# Fitting a minibinder to a MarR family regulator

Let's begin with a tryptophan. Its broad ring sits on a strand of our target, a MarR family transcriptional regulator from the Terrabacteria group, with a proline and a methionine on a neighboring loop. Facing them was a helical minibinder of 79 residues.

The target sequence: MPTHYEGSEEERRSLDLYIKLVRASNRVFEAAHDGLEGLTPTQFGVLEALLHLGPQMPSQLAQKHLKSPNNMTSVLDGLEKLELVRRERCREDRRVLWIHLTEAGRELIAAEFPKHVRRVVDLTSALTPKEQQTLDSLLRKLGHQAA

The starting binder: SKLEKVFNKLAKEYIKNFDKFKKKGMTVDDIKVDFMEKLVKELKKNGVELDYKKLEKLVNTDEFEELQFKFYSKLQKLQ

The two are predicted to dock like this:
């Protein structure tokens, strides 16, 4: 249904599109992250990055998740308290810190990431492969405009 | 690039010596960190100025991420 905003056809069309984009994005994101073993989406993403990329500096993780260094410190503190990651300080430069998965962290994310992928596949299956390709192109275009 | 030359030369050495590192009790993740710390030293030897901030910038470039991903993936396969 179109919005109830009284404006030009262009304004109403753009607003309706925007509202649908936000609603769909929020619903898909929440459904994709449902059942993550009590982890926030950022915590999950950090474990995934460590699994697929190996040990990382906190600044690498912060950049990948668009978080400030302070926010990433809090994320890593939580993961360390859960015993899913550990910090290793570089012997030759104490400012350099390596973030590692623990064995428990590796087991958790290795089991959970394929399930997450299956959830994403199921959620996107509402669209045909051709529709997915079109939407991918349109989202890239929109993302470049907003950048 | 200078980064690519130094990185790949060191990566080749680490792949060749993988079994030696494993026999010392190093996990693949231990080998990855050892590589990174040695890479910083080798880059400095090759005239790359690296303080902590410059290191943070370097490791967050697309070129570095691609090199690291390819190398780390190869190490994981050797496990």
């Amino acid at each position: 249904m179109p919005t109830h905003y009284e404006g030009s056809e262009e304004e109403r069309r753009s607003l309706d599109l925007y509202i649908k984009l936000v609603r769909a994005s929020n619903r898909v994101f929440e459904a994709a992250h449902d059942g993550l073993e009590g982890l926030t989406p950022t915590q999950f993403g950090v474990l995934e990055a460590l699994l697929h990329l190996g040990p990382q500096m906190p600044s690498q993780l912060a950049q990948k998740h668009l978080k400030s260094p302070n926010n990433m410190t809090s994320v890593l503190d939580g993961l360390e308290k859960l015993e899913l990651v550990r910090r290793e300080r570089c012997r030759e430069d104490r400012r350099v810190l390596w973030i590692h998965l623990t064995e428990a962290g590796r087991e958790l994310i290795a089991a959970e990431f394929p399930k997450h992928v299956r959830r994403v596949v199921d959620l996107t299956s509402a669209l045909t492969p051709k529709e997915q390709q079109t939407l991918d192109s349109l989202l890239r275009k929109l993302g470049h405009q907003a950048a | 690039s200078k980064l690519e030359k130094v990185f790949n030369k060191l990566a080749k050495e680490y792949i060749k010596n993988f079994d030696k590192f494993k026999k010392k009790g190093m996990t693949v993740d231990d080998i990855k960190v050892d590589f990174m710390e040695k890479l910083v030293k080798e880059l400095k030897k090759n005239g790359v100025e690296l303080d902590y901030k410059k290191l943070e910038k370097l490791v967050n470039t697309d070129e570095f991420e691609e090199l690291q991903f390819k190398f780390y993936s190869k190490l994981q396969k050797l496990q």

Every structure and binding outcome you'll meet here was predicted, and none was measured. A script chose the swaps, always in the binder, and each design was built on and compared with the best so far, which I'll call the reference.

## 1. Tyr52 to Arg and Asn60 to Phe

These swaps brought a steep decline in predicted affinity from the starting design. On the binder's third helix, Tyr52 had rested against the target's Met57, Arg95 and Val96, while Asn60 met its Gln60 and Gln63. The variant could not be placed reliably. An arginine beside the target's arginine, or a greasy ring among its glutamines, could each have been responsible.

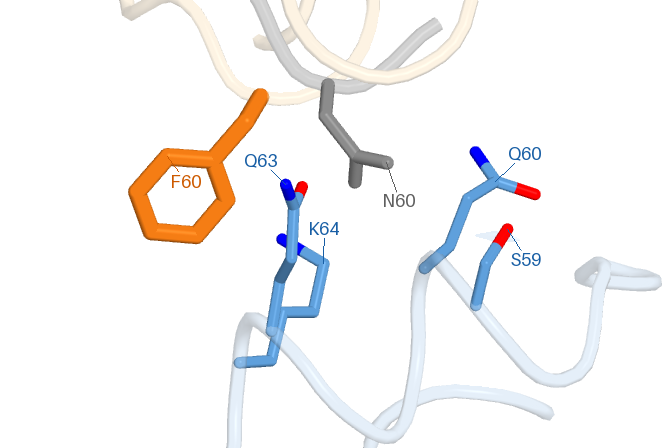
Asn60 to Phe near the target's Gln60 and Gln63, with the old side chain gray, the new one orange and target residues blue. Dashes in these pictures mark polar contacts in a single prediction; the discussion ignores those that don't recur across predictions.

## 2. Leu55 to Gln and Asn60 to Asp

The modeled complex suggested that this pair loosened binding. Leu55, also on the third helix, had leaned on the target's Met57, whereas the polar glutamine only grazed its Ser59 and Pro69. Asp60 found no lasting partner. The binder shifted, and its Lys32 ended up near the target's like-charged Arg106.

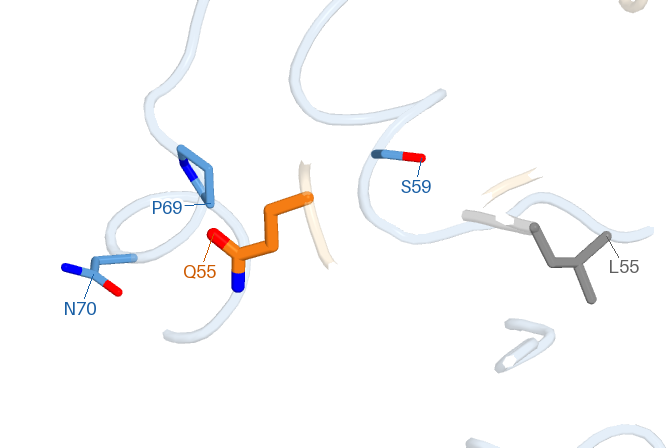
Leu55 to Gln near the target's Ser59, Pro69 and Asn70, with the old binder superimposed on the new pose.

## 3. Asp29 to Tyr and Phe69 to Met

For these two, the predicted effect on binding was strongly unfavorable. Asp29, on the second helix, had touched the target's Pro55 and formed a salt bridge with its Arg106, which tyrosine cannot do. Phe69, on the fourth helix, had only brushed the target's Leu53. No trustworthy complex emerged, and we can't divide the blame.

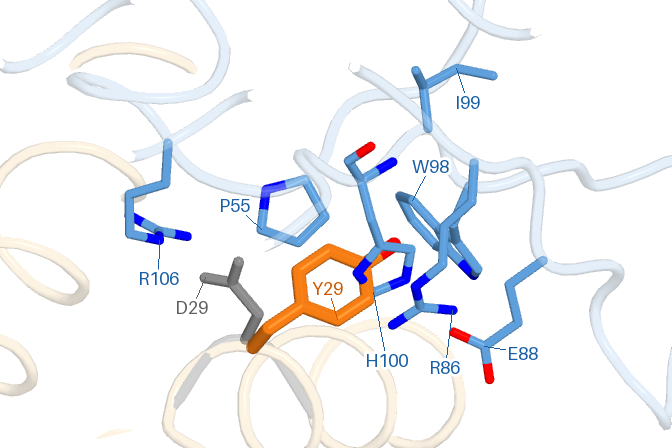
Asp29 to Tyr, overlaid on the earlier design's pose, near the target's Pro55, Trp98, His100 and Arg106.

## 4. Asp29 to Trp

Tryptophan here was a probable impairment to binding, and a large one. Again the binder's placement was uncertain, but this time a single swap was responsible. I'd infer that a bulky ring was a poor substitute for a small polar group between the target's Pro55 and Arg106.

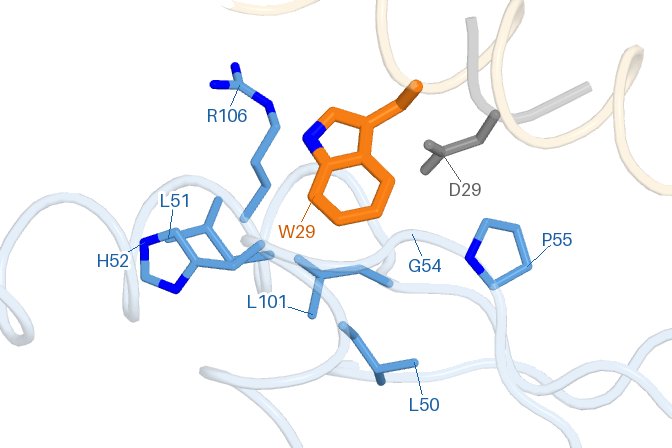
Asp29 to Trp near the target's Gly54, Pro55, Leu101 and Arg106.

## 5. Asp29 to Ser and Val59 to Glu

Predicted affinity fell far below the reference, with no dependable binding arrangement. Serine gave up the salt bridge to the target's Arg106. Glutamate put a charge on the third helix where Val59 had nestled against the target's Gln60 and made a backbone hydrogen bond to it. Either might have been costly.

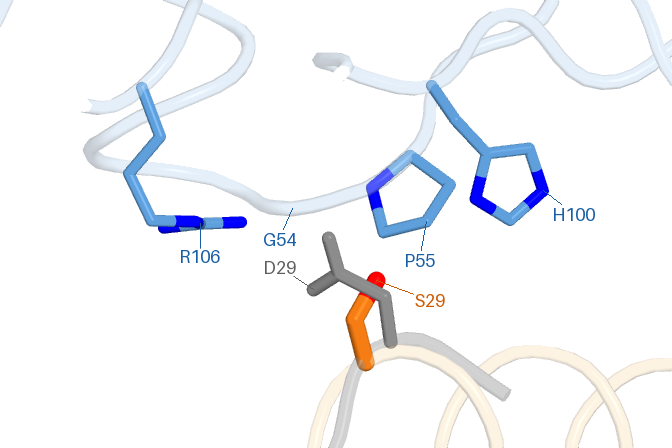
Asp29 to Ser near the target's Pro55, His100 and Arg106.

## 6. Asp29 to Asn and Tyr72 to Phe

The model suggested that these swaps tightened binding, and both were carried into a new reference. Asn29 traded the salt bridge for hydrogen bonds to the target's Glu103 and the backbone of its Leu101 and Thr102. An amide can donate hydrogen bonds as well as accept them, and it avoids repelling a nearby glutamate.

On the fourth helix, Tyr72 had touched the target's Leu53, and the less polar Phe72 extended that contact across Gly54 and Pro55. Both changes made chemical sense, so they share the credit.

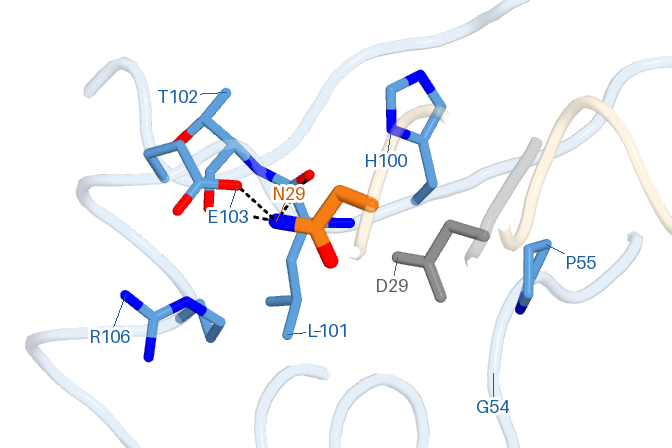
Asp29 to Asn near the target's Leu101, Thr102, Glu103 and Arg106.

## 7. Glu56 to Val and Glu65 to Lys

The computed verdict on this pair was strongly unfavorable. Glu56, on the third helix, had lain against the target's Met57 and hydrogen-bonded to its Ser59, and valine hardly reached either. Glu65, on the fourth, had touched the target's Leu53 and paired with its Lys64. Reversing that charge removed the salt bridge, leaving only a glancing contact with the target's Gln63.

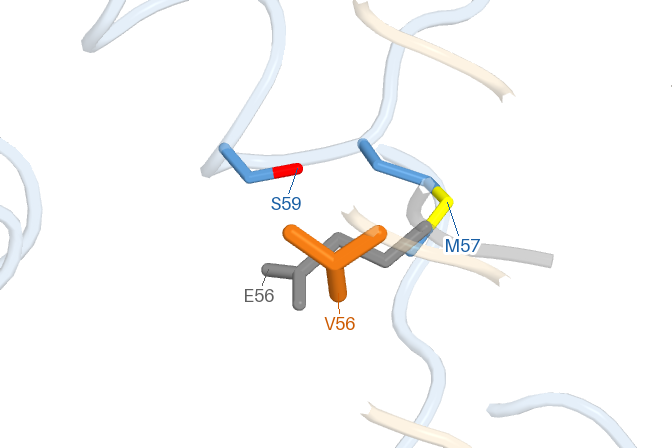
Glu56 to Val beside the target's Met57 and Ser59.

## 8. Leu55 to Val and Gln68 to Val

The two valines were a probable and severe impairment to binding. The shorter Val55 lost leucine's hold on the target's Met57 and Val96. On the fourth helix, Gln68 had hydrogen-bonded to the target's Gln56, Gln60 and Pro55 backbone. Val68 touched the target's Leu53, but a hydrocarbon side chain could not replace that polar network.

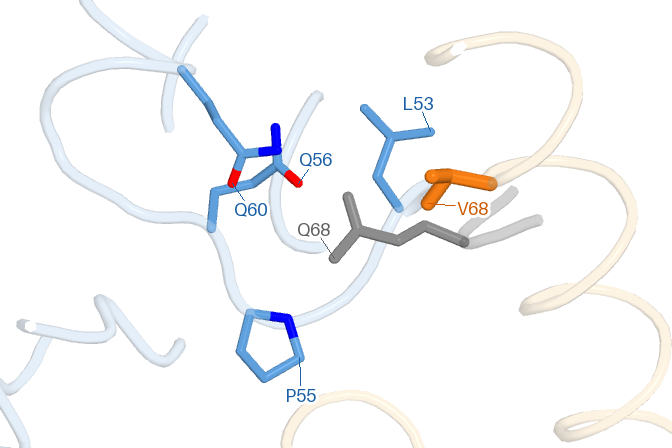
Gln68 to Val near the target's Leu53, Pro55, Gln56 and Gln60.

## 9. Phe64 to His

This swap caused a sharp decline in predicted affinity and left the binder's position unresolved. Yet Phe64, on the fourth helix, had only skimmed the target's Gln60, so the contacts don't explain it. Perhaps the hydrophobic ring supported the binder's own fold.

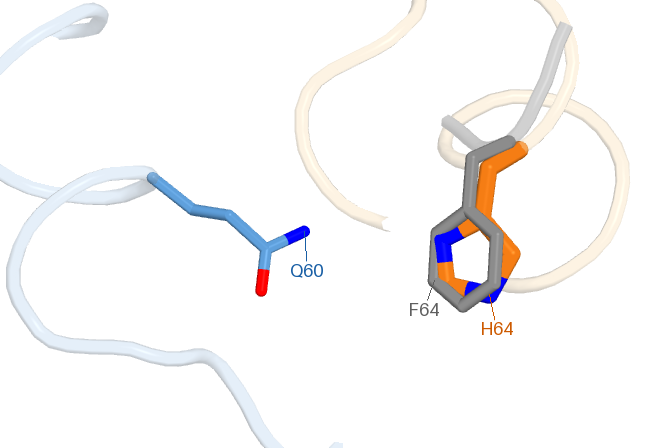
Phe64 to His, overlaid on the earlier design's pose, beside the target's Gln60.

## 10. Tyr52 to Phe

The modeled complex suggested that binding was essentially unchanged, and the reference stayed. Phenylalanine met the same target residues as tyrosine: Met57, Arg95 and Val96. Apparently the ring made the contact and the hydroxyl was dispensable.

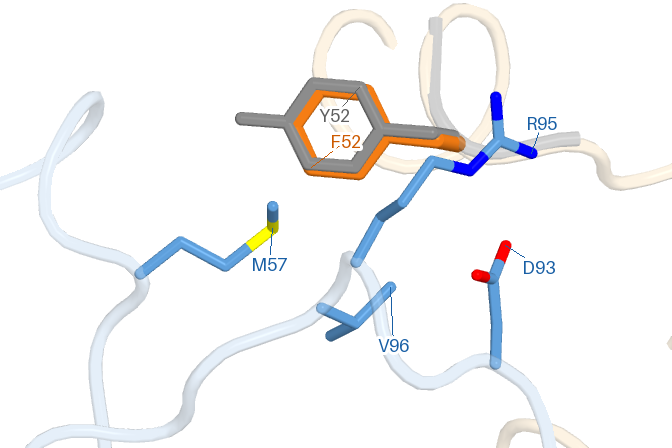
Tyr52 to Phe against the target's Met57, Arg95 and Val96.

## 11. Met36 to Tyr and Lys41 to Arg

The prediction for these second-helix swaps was unfavorable, although both looked reasonable up close. Tyr36 kept methionine's contacts with the target's Pro55 and Trp98 and added a hydrogen bond to the Pro55 backbone. Arg41 formed a salt bridge with the target's Glu92, which lysine had merely touched. But the binder's Asn29 lost the target's Leu101, and its Glu37 came near the like-charged Glu92. Those costs may have outweighed the gains.

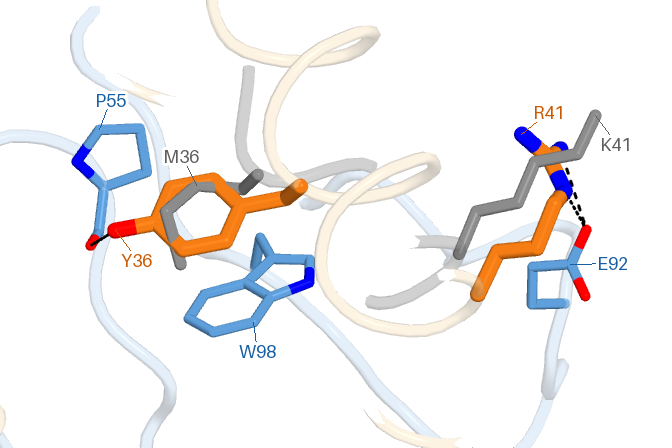
Met36 to Tyr and Lys41 to Arg near the target's Pro55, Glu92 and Trp98.

## 12. Met36 to Tyr and Glu65 to Trp

This pair was a probable impairment to binding, by a wide margin. Trp65 spread over the target's Leu53, Gln56, Gln60 and Lys64 but forfeited glutamate's salt bridge. Tyr36 kept the target's Trp98 while exchanging Pro55 for Met57. The whole binder moved, and its Asn29 again lost the target's Leu101, so the larger rings may have disturbed the fit.

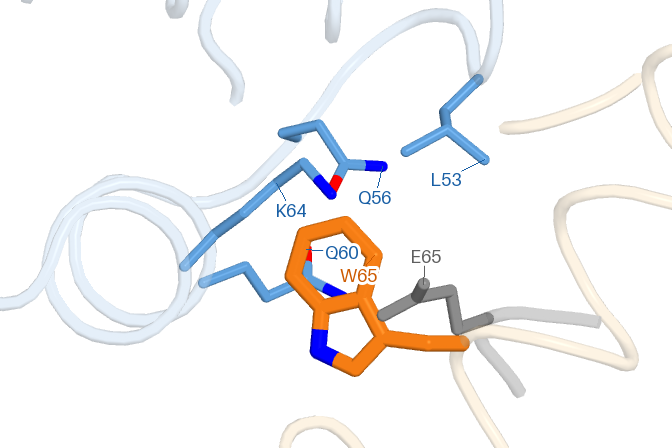
Glu65 to Trp near the target's Leu53, Gln56, Gln60 and Lys64.

## 13. Glu37 to Asp

Predicted affinity improved, and this design became the reference. Glu37, on the second helix, had touched the target's Cys90 and hydrogen-bonded to its Trp98 and Arg91 backbone. Aspartate kept all of that and also settled against Arg91. With the same charge and one less methylene, it plausibly fit this loop more snugly, with less flexibility to give up.

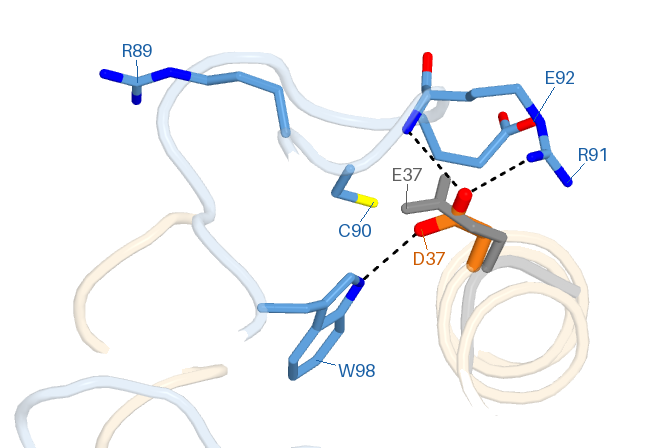
Glu37 to Asp near the target's Cys90, Arg91 and Trp98.

## 14. Asn29 to His and Leu55 to Ala

The model suggested that these swaps loosened binding greatly. His29 lay against the target's His100, without asparagine's hydrogen bonds to Leu101, Thr102 and Glu103. Alanine fell short of the target's Met57 and Val96, which leucine had reached. New salt bridges from the binder's Lys44 and Glu49 to the target's Asp93 and Arg95 evidently did not compensate.

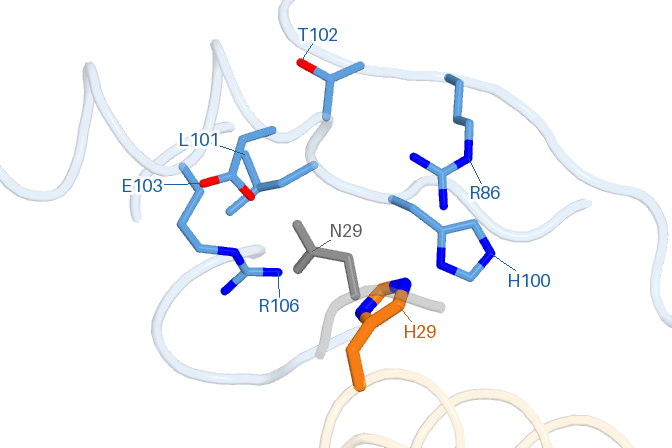
Asn29 to His near the target's His100, Leu101, Thr102 and Glu103.

## 15. Phe64 to Ala

Alanine's computed effect on binding was strongly unfavorable. Locally it lost only a faint touch on the target's Gln60, yet contacts changed as far away as the binder's Asn29 and Met36. Together with the histidine result, this suggested that Phe64 helped hold the helices in register.

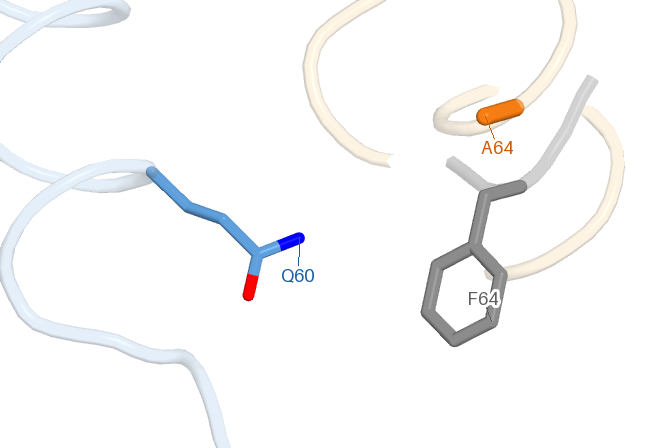
Phe64 to Ala beside the target's Gln60.

## 16. Glu42 to Leu

For binding, this was a probable wash, and the reference was retained. Neither side chain at this second-helix position stayed in touch with the target. Elsewhere, the binder's Lys44 paired with the target's Asp93, while its Leu55 lost the target's Met57 and Val96, a reminder that contacts can shift without changing the prediction.

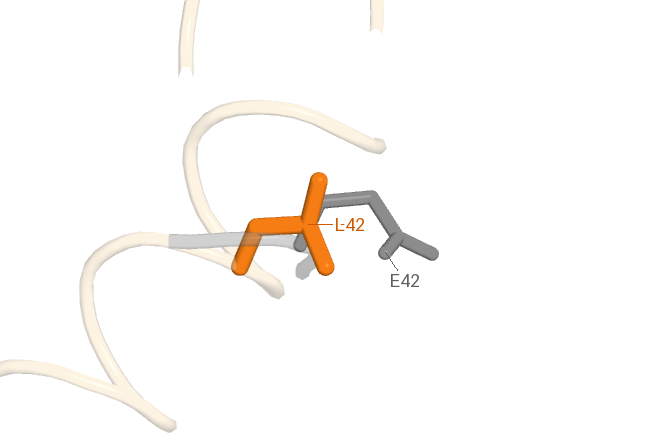
Glu42 to Leu, with no target residue close enough to be drawn.

## 17. Asp37 to Glu and Asn60 to Val

Predicted affinity declined sharply. Glu37 still touched the target's Cys90 and Arg91 but lost the hydrogen bonds to Trp98 and the Arg91 backbone. Val60 stayed against the target's Gln60 and Gln63 without asparagine's hydrogen bond to Ser59. The result fit the earlier preference for aspartate, though valine may have added to the loss.

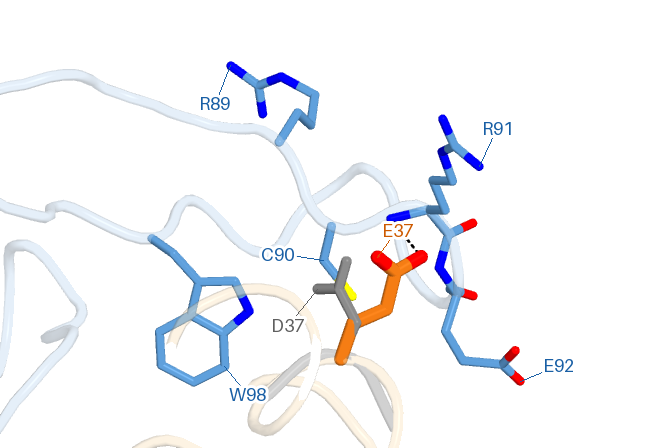
Asp37 to Glu near the target's Cys90, Arg91 and Trp98.

## 18. Lys32 to Gln and Tyr52 to Phe

The modeled complex suggested tighter binding, and both swaps entered the reference. On the second helix, Gln32 kept lysine's contact with the target's Pro55 and added a hydrogen bond to its Arg106, as did the binder's Asn29. Phe52 kept tyrosine's partners. Since it had been neutral alone on an earlier reference, the likelier contributor was glutamine, which put a hydrogen-bond acceptor near that arginine in place of a positive charge.

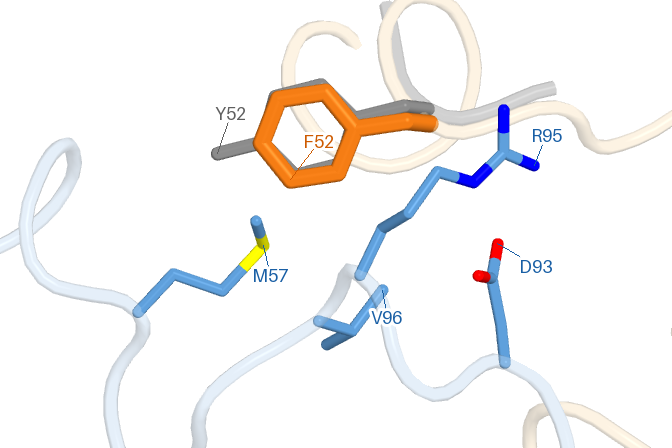
Tyr52 to Phe beside the target's Met57, Arg95 and Val96.

## 19. Val40 to Ile and Phe72 to Trp

The predicted effect of these larger side chains was unfavorable. Val40, on the second helix, had fitted against the target's Cys90, Glu92 and Trp98, which isoleucine only grazed. Trp72 kept phenylalanine's contacts and added a hydrogen bond to the target's Leu51 backbone. Meanwhile, the binder's Thr27 lost the target's Glu103 and its Asn29 slipped off Leu101, perhaps because the added bulk changed how it sat.

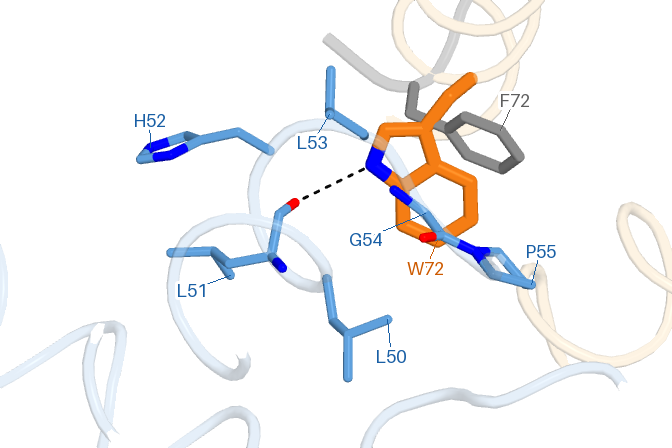
Phe72 to Trp near the target's Leu51, Leu53, Gly54 and Pro55.

## What this target wants

The best overall was design 18, carrying Asp29 to Asn, Lys32 to Gln, Glu37 to Asp, Tyr52 to Phe and Tyr72 to Phe. Its interface was modeled with confidence, and it was predicted to bind far better than the start.

The final binder: SKLEKVFNKLAKEYIKNFDKFKKKGMTVNDIQVDFMDKLVKELKKNGVELDFKKLEKLVNTDEFEELQFKFFSKLQKLQ

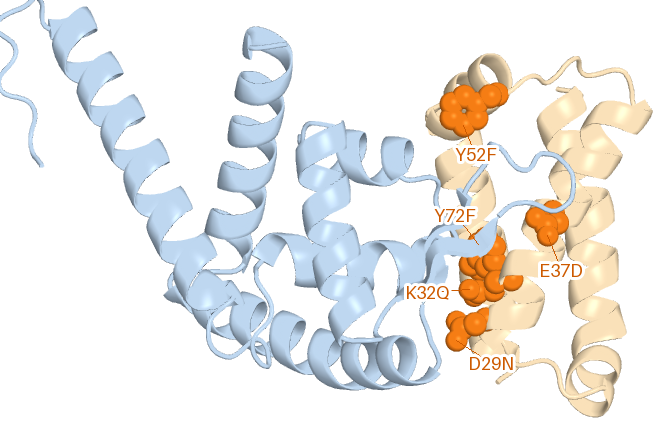
The whole final complex, with the target pale blue, the binder pale orange and side chains that differ from the start as orange spheres.

On the binder's second helix, the predictions favored neutral amides at 29 and 32, facing the target's stretch from Leu101 to Arg106. They favored a short acid at 37, bonding to the target's Arg91 and Trp98, with Met36 and Val40 resting on that tryptophan.

On the third and fourth helices, they favored an aromatic ring at 52 and leucine at 55 near the target's Met57 and Val96, and phenylalanine at 72 over its Leu53 to Pro55. The binder's Glu56, Asn60, Glu65 and Gln68 supplied polar partners for the target's Ser59, Gln56, Gln60 and Lys64. Most of these positions changed only in pairs, so their individual importance remained uncertain.

The predictions argued against rings at binder position 29, against giving up those polar partners, and against replacing Phe64, however little it touched the target. Extra bulk at 36, 40, 65 or 72 appeared only in designs predicted to bind worse. What they favored was modest adjustment of length, charge and hydrogen bonding that kept all three contacting helices seated.